Engineer: The target is a ferredoxin from Planctomycetia: MTAEWKYAIRLSDIPESGIAECVIDGRIVALFTVENTIQAVDGICPHQGGSLANGSLHGCVIRCPWHGWEYDIHTGQHQSIPSVCIETFGTRIVNGCVEVKLS

The starting minibinder has 90 residues: FRTFEEFLDFLVRYGGLSEREREILLRQEREFMREASQREKIAFLRFLRRAEYRYNQASEVDKRRYRRRFSRIARRLLRRGDFYRYFLNF

Predicted structure:
């Protein structure tokens, strides 16, 4: 599989909350703005399929709105269950647009 | 399911879907993904991911119920139902 940079969203289109949800190459990706950086993760919580972009972000931890499962947005690691991890993706900003590197 | 192809492969193996029907549905999905709004795409992709997680966590009795339900969904899509509308209301 060839990893390529894909357009996600214009930087100016990210809501004031700093949280966006995108479809990229058939995948749902959640984007989080933290201290002038953007982190990208799988947008679907593996517990029951809740949308992480609808959750609450506290520091670098995203909490799923359905059952409160929490993930570090940099590593994808579940905050309590060592065996649970969500996929994370590389990000960059090019000409005012956010791009994501799918794995 | 990570992809619609996985969902259909599952139904060929366990849900009575033929290879011809699988190819028809894959063609329909390609057209849908090319033309649909972001909202419609999100609804469809959410269905696939939720179907996977719920099926995998179900008891064996409930797994049979899910397999029948997924087969009914595929049959409705084959009749050229409202692919986008179906998932928006799901």
């Amino acid at each position: 599989m060839t990893a390529e940079w894909k357009y996600a969203i214009r930087l100016s289109d990210i809501p004031e909350s700093g949280i966006a949800e995108c479809v990229i190459d058939g995948r749902i990706v959640a984007l989080f703005t933290v201290e002038n950086t953007i982190q990208a993760v799988d947008g679907i919580c593996p517990h029951q399929g809740g949308s992480l972009a609808n959750g609450s972000l506290h520091g670098c931890v995203i909490r799923c709105p359905w059952h409160g499962w929490e993930y570090d947005i940099h590593t994808g690691q579940h905050q309590s269950i060592p065996s649970v991890c969500i996929e994370t993706f590389g990000t960059r900003i090019v000409n005012g647009c956010v791009e994501v590197k799918l794995s | 399911f990570r992809t619609f192809e996985e969902f259909l492969d599952f139904l060929v193996r366990y849900g009575g879907l033929s290879e011809r029907e699988r190819e028809i549905l894959l063609r329909q999905e390609r057209e849908f993904m090319r033309e649909a709004s972001q909202r419609e795409k999100i609804a469809f992709l959410r269905f696939l991911r939720r179907a996977e997680y719920r099926y995998n966590q179900a008891s064996e009795v409930d797994k049979r119920r899910y397999r029948r339900r997924f087969s009914r969904i595929a049959r409705r899509l084959l009749r050229r139902g409202d692919f986008y509308r179906y998932f928006l209301n799901f």

Where do they meet?

Analyst: The binder's third helix lies across target strand residues Glu21, Val23, Ile28 and Asp42, the loop from Ile44 to Ser51, and Trp66. Every structure and outcome here reflects a computer's prediction of the interface rather than a laboratory measurement.

Engineer: Binder Leu45 rests on target Val23, Gly26 and Ile28. What does Leu45 to Asp do?

Analyst: It is predicted to diminish binding greatly, leaving no reliable pose. A carboxylate probably suits this nonpolar patch poorly. The starting design remains our baseline, the best so far.

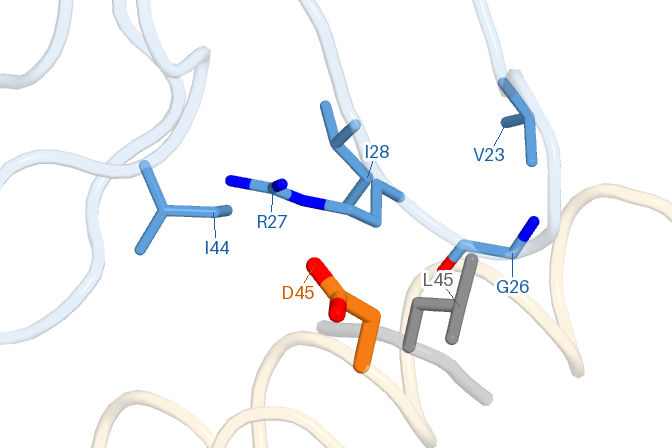
Leu45 to Asp near target Val23, Gly26 and Ile28, with the old side chain gray, the new orange and the target blue. Here and below, any dashes link polar atoms that lie close in one sampled model; only those that persist from model to model count as bonds in the text.

Engineer: What about Leu45 to Trp, Arg49 to Ile, Tyr53 to Phe and Gln57 to Glu? Leu45 covers that patch, Arg49 pairs with target Asp42, Tyr53 touches target Ile44 and Pro46, and Gln57 hydrogen-bonds to target His47 and Gln48.

Analyst: This candidate is predicted to bind far worse and cannot be placed confidently. Crowding or the missing salt bridge could be responsible.

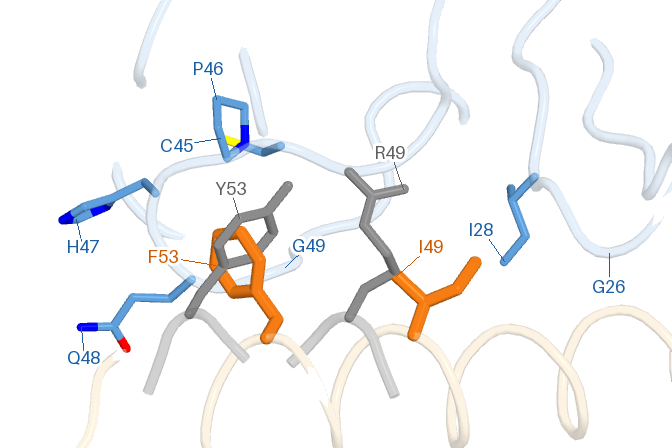
Tyr53 to Phe and Arg49 to Ile near target Ile28 and Pro46.

Engineer: And Ile42 to Val, Arg46 to Tyr, Arg50 to Leu and Arg54 to Gln? On the target, Ile42 touches Glu21 and Val23, Arg46 bonds to Glu21 and Ser51, Arg50 meets Gly49 and Trp66, and Arg54 grazes Gln48 and Trp66.

Analyst: Together they are predicted to diminish binding sharply. The pose is uncertain, and no single edit can be blamed.

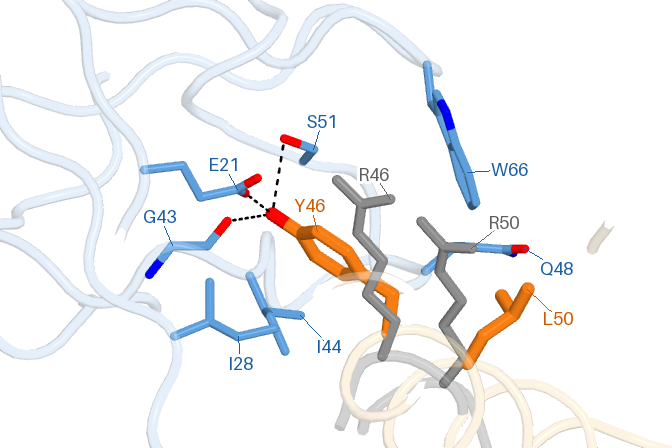
Arg46 to Tyr and Arg50 to Leu near target Glu21, Ser51 and Trp66.

Engineer: Binder Arg50 hydrogen-bonds to the target's Gly49 backbone and leans on its Trp66. How does Arg50 to Ile fare?

Analyst: It is predicted to boost binding and becomes the baseline. Ile50 sits against target Gly49, while binder Arg46 trades target Glu21 and Ser51 for Ile44 and the Gly49 backbone. A compact nonpolar residue may fit this loop better.

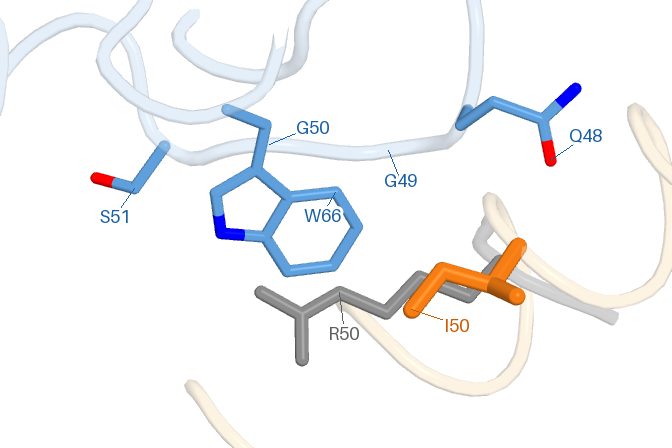
Arg50 to Ile near target Gly49 and Trp66.

Engineer: What of Lys41 to Arg, Ile42 to Val, Tyr53 to Ala and Arg54 to Lys? On the target, Lys41 brushes Val23, Ile42 meets Glu21 and Val23, Tyr53 covers Pro46 and Gly49, and Arg54 grazes Gln48.

Analyst: The candidate is predicted to bind much worse, with no dependable placement. Losing the aromatic ring is a plausible cause, though it is not isolated.

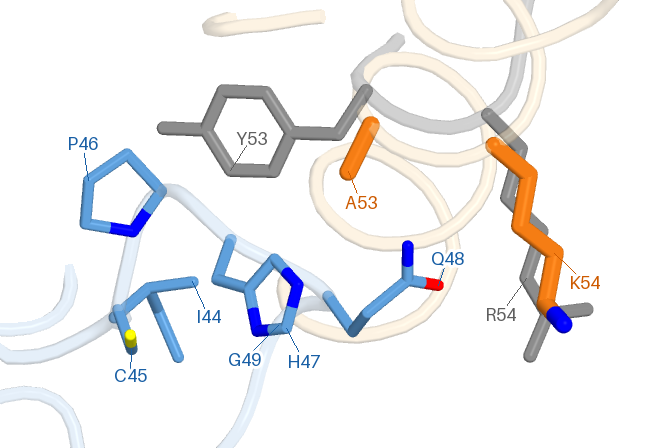
Tyr53 to Ala and Arg54 to Lys near target Pro46 and Gln48.

Engineer: Binder Arg46 now touches target Ile28, Ile44 and Trp66 and bonds to the Gly49 backbone. What about Arg46 to Met?

Analyst: That is predicted to diminish binding severely, and no clear pose emerges. Methionine's side chain cannot donate hydrogen bonds, which suggests that packing alone is insufficient here.

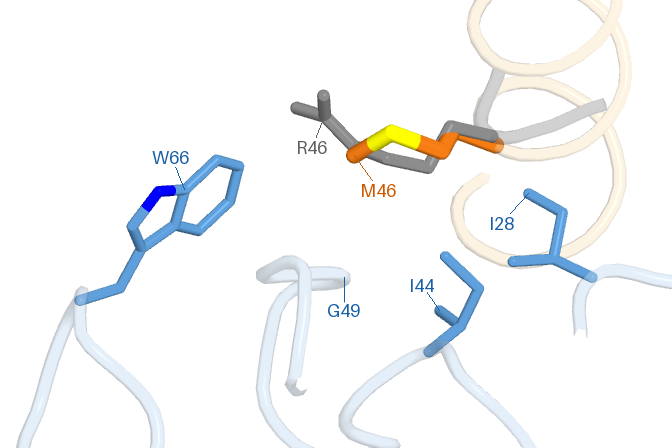
Arg46 to Met near target Ile28, Ile44, Gly49 and Trp66.

Engineer: And Ile42 to Leu, where the binder meets target Glu21 and Val23?

Analyst: It is predicted to bind worse. Leu42 adds target Ile28, and binder Arg46 regains its salt bridge to target Glu21 but leaves Ile44 and the Gly49 backbone. That trade may cost more than the added packing returns.

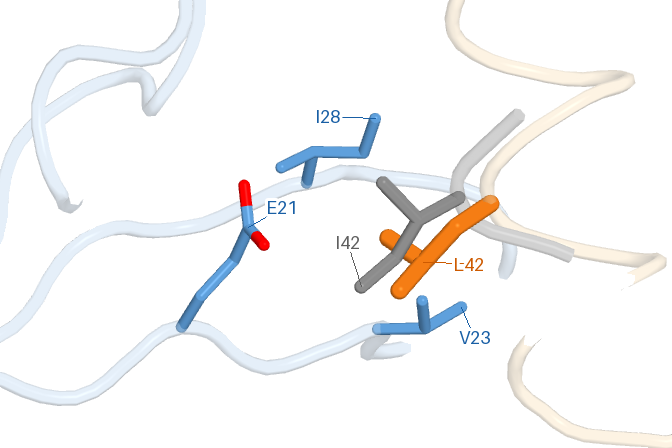
Ile42 to Leu near target Glu21, Val23 and Ile28.

Engineer: How about Arg2 to Tyr, Gln38 to Leu, Ile50 to Pro and Tyr53 to Phe? Arg2, in a binder loop, pairs with target Glu87 but lies near target Arg27. Gln38 bonds to the target's Glu21 backbone, Ile50 touches its Gly49, and Tyr53 its Pro46 and Gly49.

Analyst: The set is predicted to boost binding, and all four edits enter the baseline. Tyr2 lies against target Arg27 and hydrogen-bonds to Glu87. Leu38 covers target Cys22 and Val23, Pro50 nestles against target Pro46, Gln48 and Gly49, and Phe53 reaches target Pro46, Trp69 and Val84. Binder Arg46 regains target Ser51, while binder Gln57 loses its hydrogen bonds. Reduced charge repulsion and broader nonpolar packing may both help, but the credit belongs to the group.

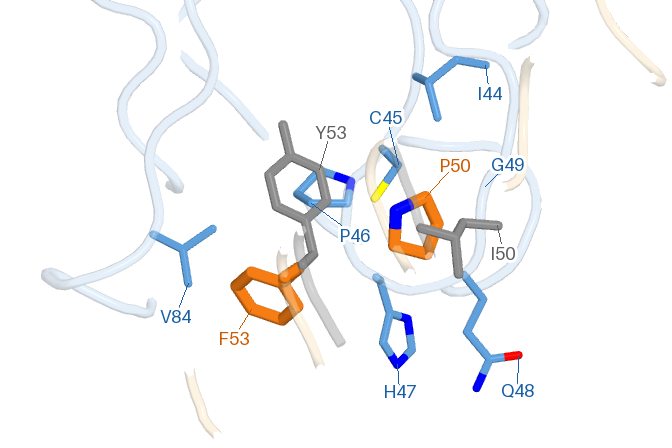
Tyr53 to Phe and Ile50 to Pro near target Pro46, Gly49 and Val84, with the old binder overlaid on the new pose.

Engineer: What follows from Thr3 to Ser, Leu38 to Gln, Ala43 to Ile and Arg46 to Lys? On the target, Thr3 touches Arg27, Leu38 meets Cys22 and Val23, and Arg46 engages Gly49, Ser51 and Trp66. Ala43 has no consistent partner.

Analyst: This candidate is predicted to bind far worse, without a trustworthy pose. Lysine may fail to reproduce arginine's hydrogen bonds, though the other edits could contribute.

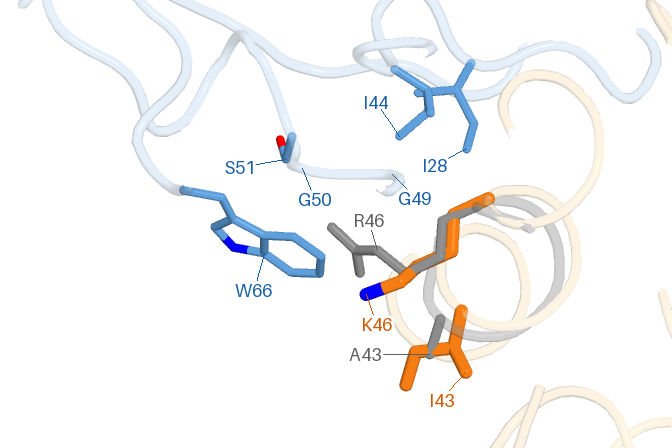
Arg46 to Lys and Ala43 to Ile near target Gly49, Ser51 and Trp66.

Engineer: Binder Pro50 sits against target Pro46, Gln48 and Gly49. What does Pro50 to Asn do?

Analyst: It is predicted to diminish binding greatly. Asn50 only grazes target Gln48, and some distant contacts with target Val23, Arg27 and Glu87 disappear. Compact nonpolar packing here probably helps seat the whole binder.

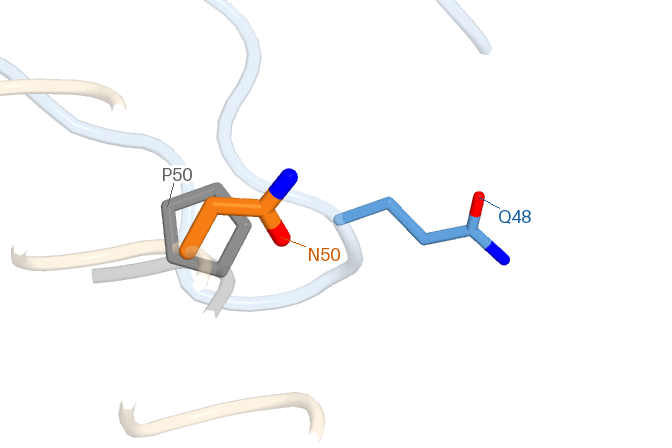
Pro50 to Asn near target Gln48, with the old binder overlaid on the new pose.

Engineer: And Tyr2 to Arg, Arg46 to Lys, Pro50 to Phe and Gln57 to Asn? Tyr2 contacts target Arg27 and Glu87, Arg46 and Pro50 hold the target's Gly49 loop, and Gln57 lacks a steady partner.

Analyst: The result is predicted to bind much worse. The binder shifts, with Lys46 meeting target Glu21, Ile44 and Ser51, Phe50 meeting target Trp66, and Arg2 and Asn57 unengaged. The new contacts apparently cannot replace the old fit.

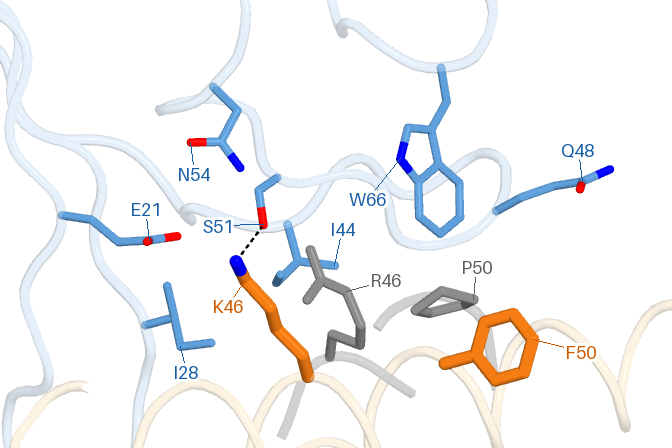
Arg46 to Lys and Pro50 to Phe near target Glu21, Ser51 and Trp66.

Engineer: What if Arg46 to Lys and Pro50 to Phe, at that same loop, accompany Phe53 to Tyr and Tyr84 to Glu? Phe53 touches target Pro46, Trp69 and Val84, while Tyr84, in the binder's fifth helix, makes no lasting contact.

Analyst: These edits are predicted to diminish binding sharply. Lys46 reaches target Ile44 and Ser51, and Phe50 target Gln48 and Gly49, but Tyr53 merely brushes target Gln48 and Glu84 stays unengaged. Lost aromatic packing may contribute.

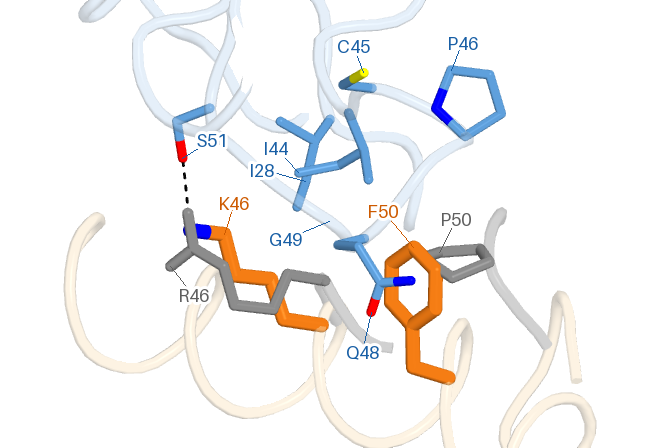
Arg46 to Lys and Pro50 to Phe near target Ile44, Gln48 and Ser51.

Engineer: What about Lys41 to Ser, Ile42 to Leu, Pro50 to Lys and Arg54 to Gln? In order, the old residues contact the target's Val23, its Glu21 and Ile28, its Gly49 loop, and its His47 backbone.

Analyst: The candidate is predicted to bind far worse. Its placement is unresolved, so contacts cannot explain the loss.

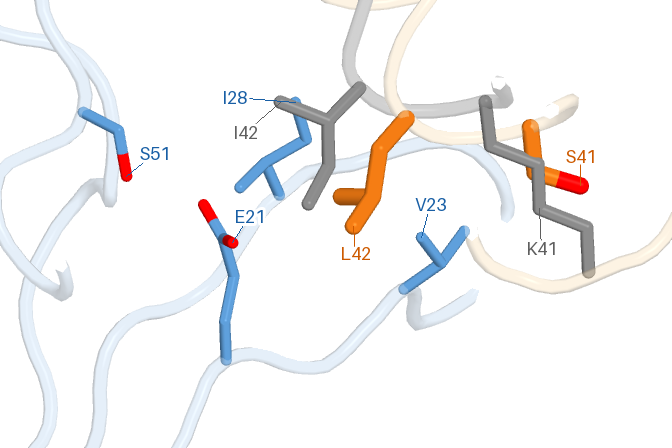
Ile42 to Leu and Lys41 to Ser near target Glu21, Val23 and Ile28.

Engineer: And Leu38 to Phe, Leu45 to Ala, Arg49 to Asp and Arg54 to Phe? Both leucines touch target Val23, Arg49 pairs with target Asp42, and Arg54 bonds to target His47.

Analyst: They are predicted to diminish binding severely, with no convincing pose. Facing target Asp42 with another acid and shrinking binder Leu45 are both plausible causes.

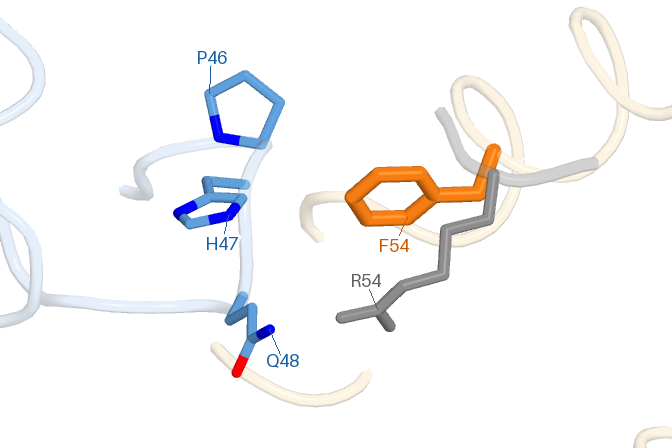
Arg54 to Phe near target His47, with the candidate overlaid on the earlier pose.

Engineer: Binder Arg49 lies against target Ile44 as well as Asp42. How does Arg49 to Tyr fare alone?

Analyst: It is predicted to bind much worse and has no settled placement. Tyrosine cannot form the salt bridge, so the positive charge probably matters.

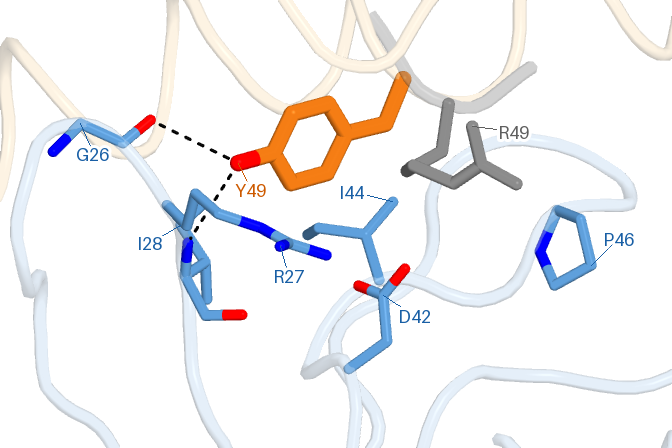
Arg49 to Tyr near target Asp42 and Ile44.

Engineer: What of Tyr2 to Leu, Leu38 to Lys, Pro50 to Asp and Phe53 to Asp? Tyr2 meets target Arg27 and Glu87, Leu38 covers target Cys22 and Val23, and the other two share target Pro46.

Analyst: This combination is predicted to diminish binding greatly, leaving the pose uncertain. Charges at these packing positions probably cost too much to bury.

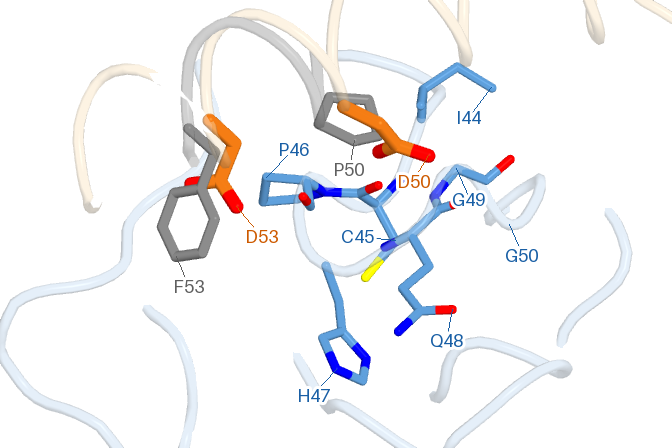
Pro50 to Asp and Phe53 to Asp near target Pro46 and Gly49, with the candidate overlaid on the earlier pose.

Engineer: And Phe53 to Ile, where the binder's ring meets target Pro46, Trp69 and Val84?

Analyst: The candidate is predicted to bind far worse. Ile53 keeps only target Pro46, and some contacts at binder Tyr2, Thr3 and Ile42 vanish. Hydrophobicity seems insufficient without the ring's reach.

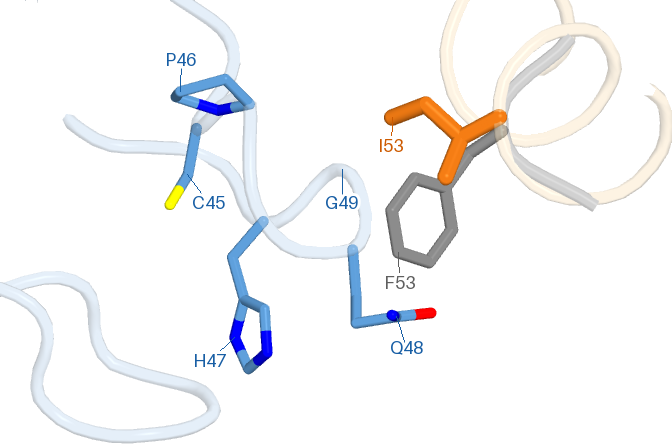
Phe53 to Ile near target Pro46, with the old binder overlaid on the new pose.

Engineer: How about Tyr2 to Glu, Lys41 to Ile, Pro50 to Asn and Arg54 to Phe? In order, the old residues touch the target's Arg27 and Glu87, its Val23, its Gly49 loop, and its His47 backbone.

Analyst: Together they are predicted to diminish binding sharply, and no reliable pose remains. Pro50 to Asn, already unfavorable alone, may explain much of that.

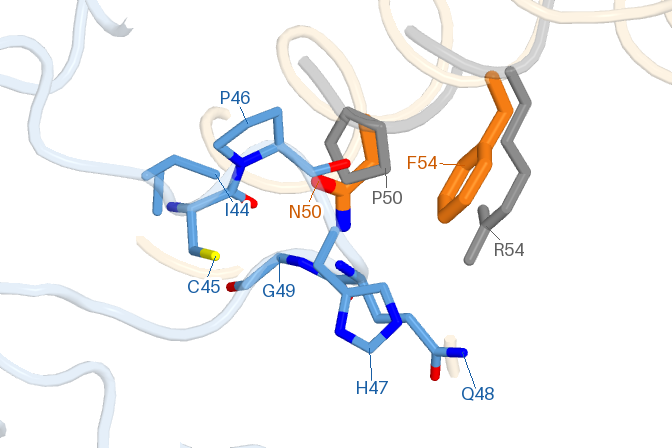
Pro50 to Asn and Arg54 to Phe near target His47 and Gln48, with the candidate overlaid on the earlier pose.

Engineer: Which design comes out best overall?

Analyst: The baseline carrying Arg2 to Tyr, Gln38 to Leu, Arg50 to Pro and Tyr53 to Phe. It is predicted to bind far better than the start, with a confidently modelled interface: FYTFEEFLDFLVRYGGLSEREREILLRQEREFMREASLREKIAFLRFLRPAEFRYNQASEVDKRRYRRRFSRIARRLLRRGDFYRYFLNF

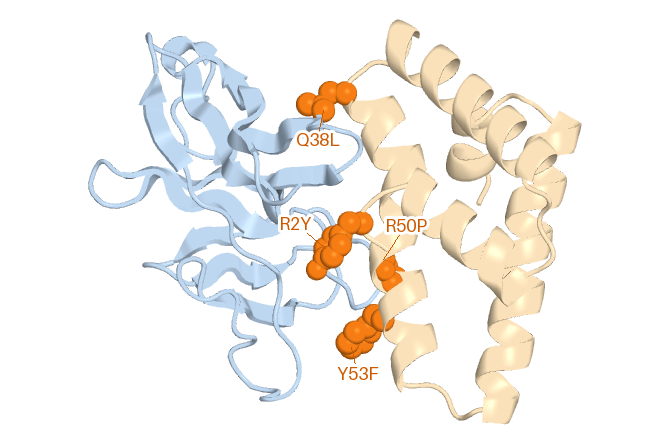
The final complex, with the target pale blue, the binder pale orange and side chains that differ from the start as orange spheres.

Engineer: What does this target want from a binder?

Analyst: The predictions favor a helix that combines fitted nonpolar packing with well-placed arginines. Single edits give the clearest support to binder Leu45 on target Val23 and Ile28, Arg46 donating hydrogen bonds to the target's Gly49 loop, and Arg49 pairing with target Asp42. They also favor a compact nonpolar residue at binder position 50, an aromatic ring at 53, and isoleucine over leucine at 42. Binder Tyr2 and Leu38 have support only from grouped edits.

The predictions argue against putting charge on the nonpolar patch, replacing the arginines at 46 and 49, making position 50 polar, or removing the ring at 53.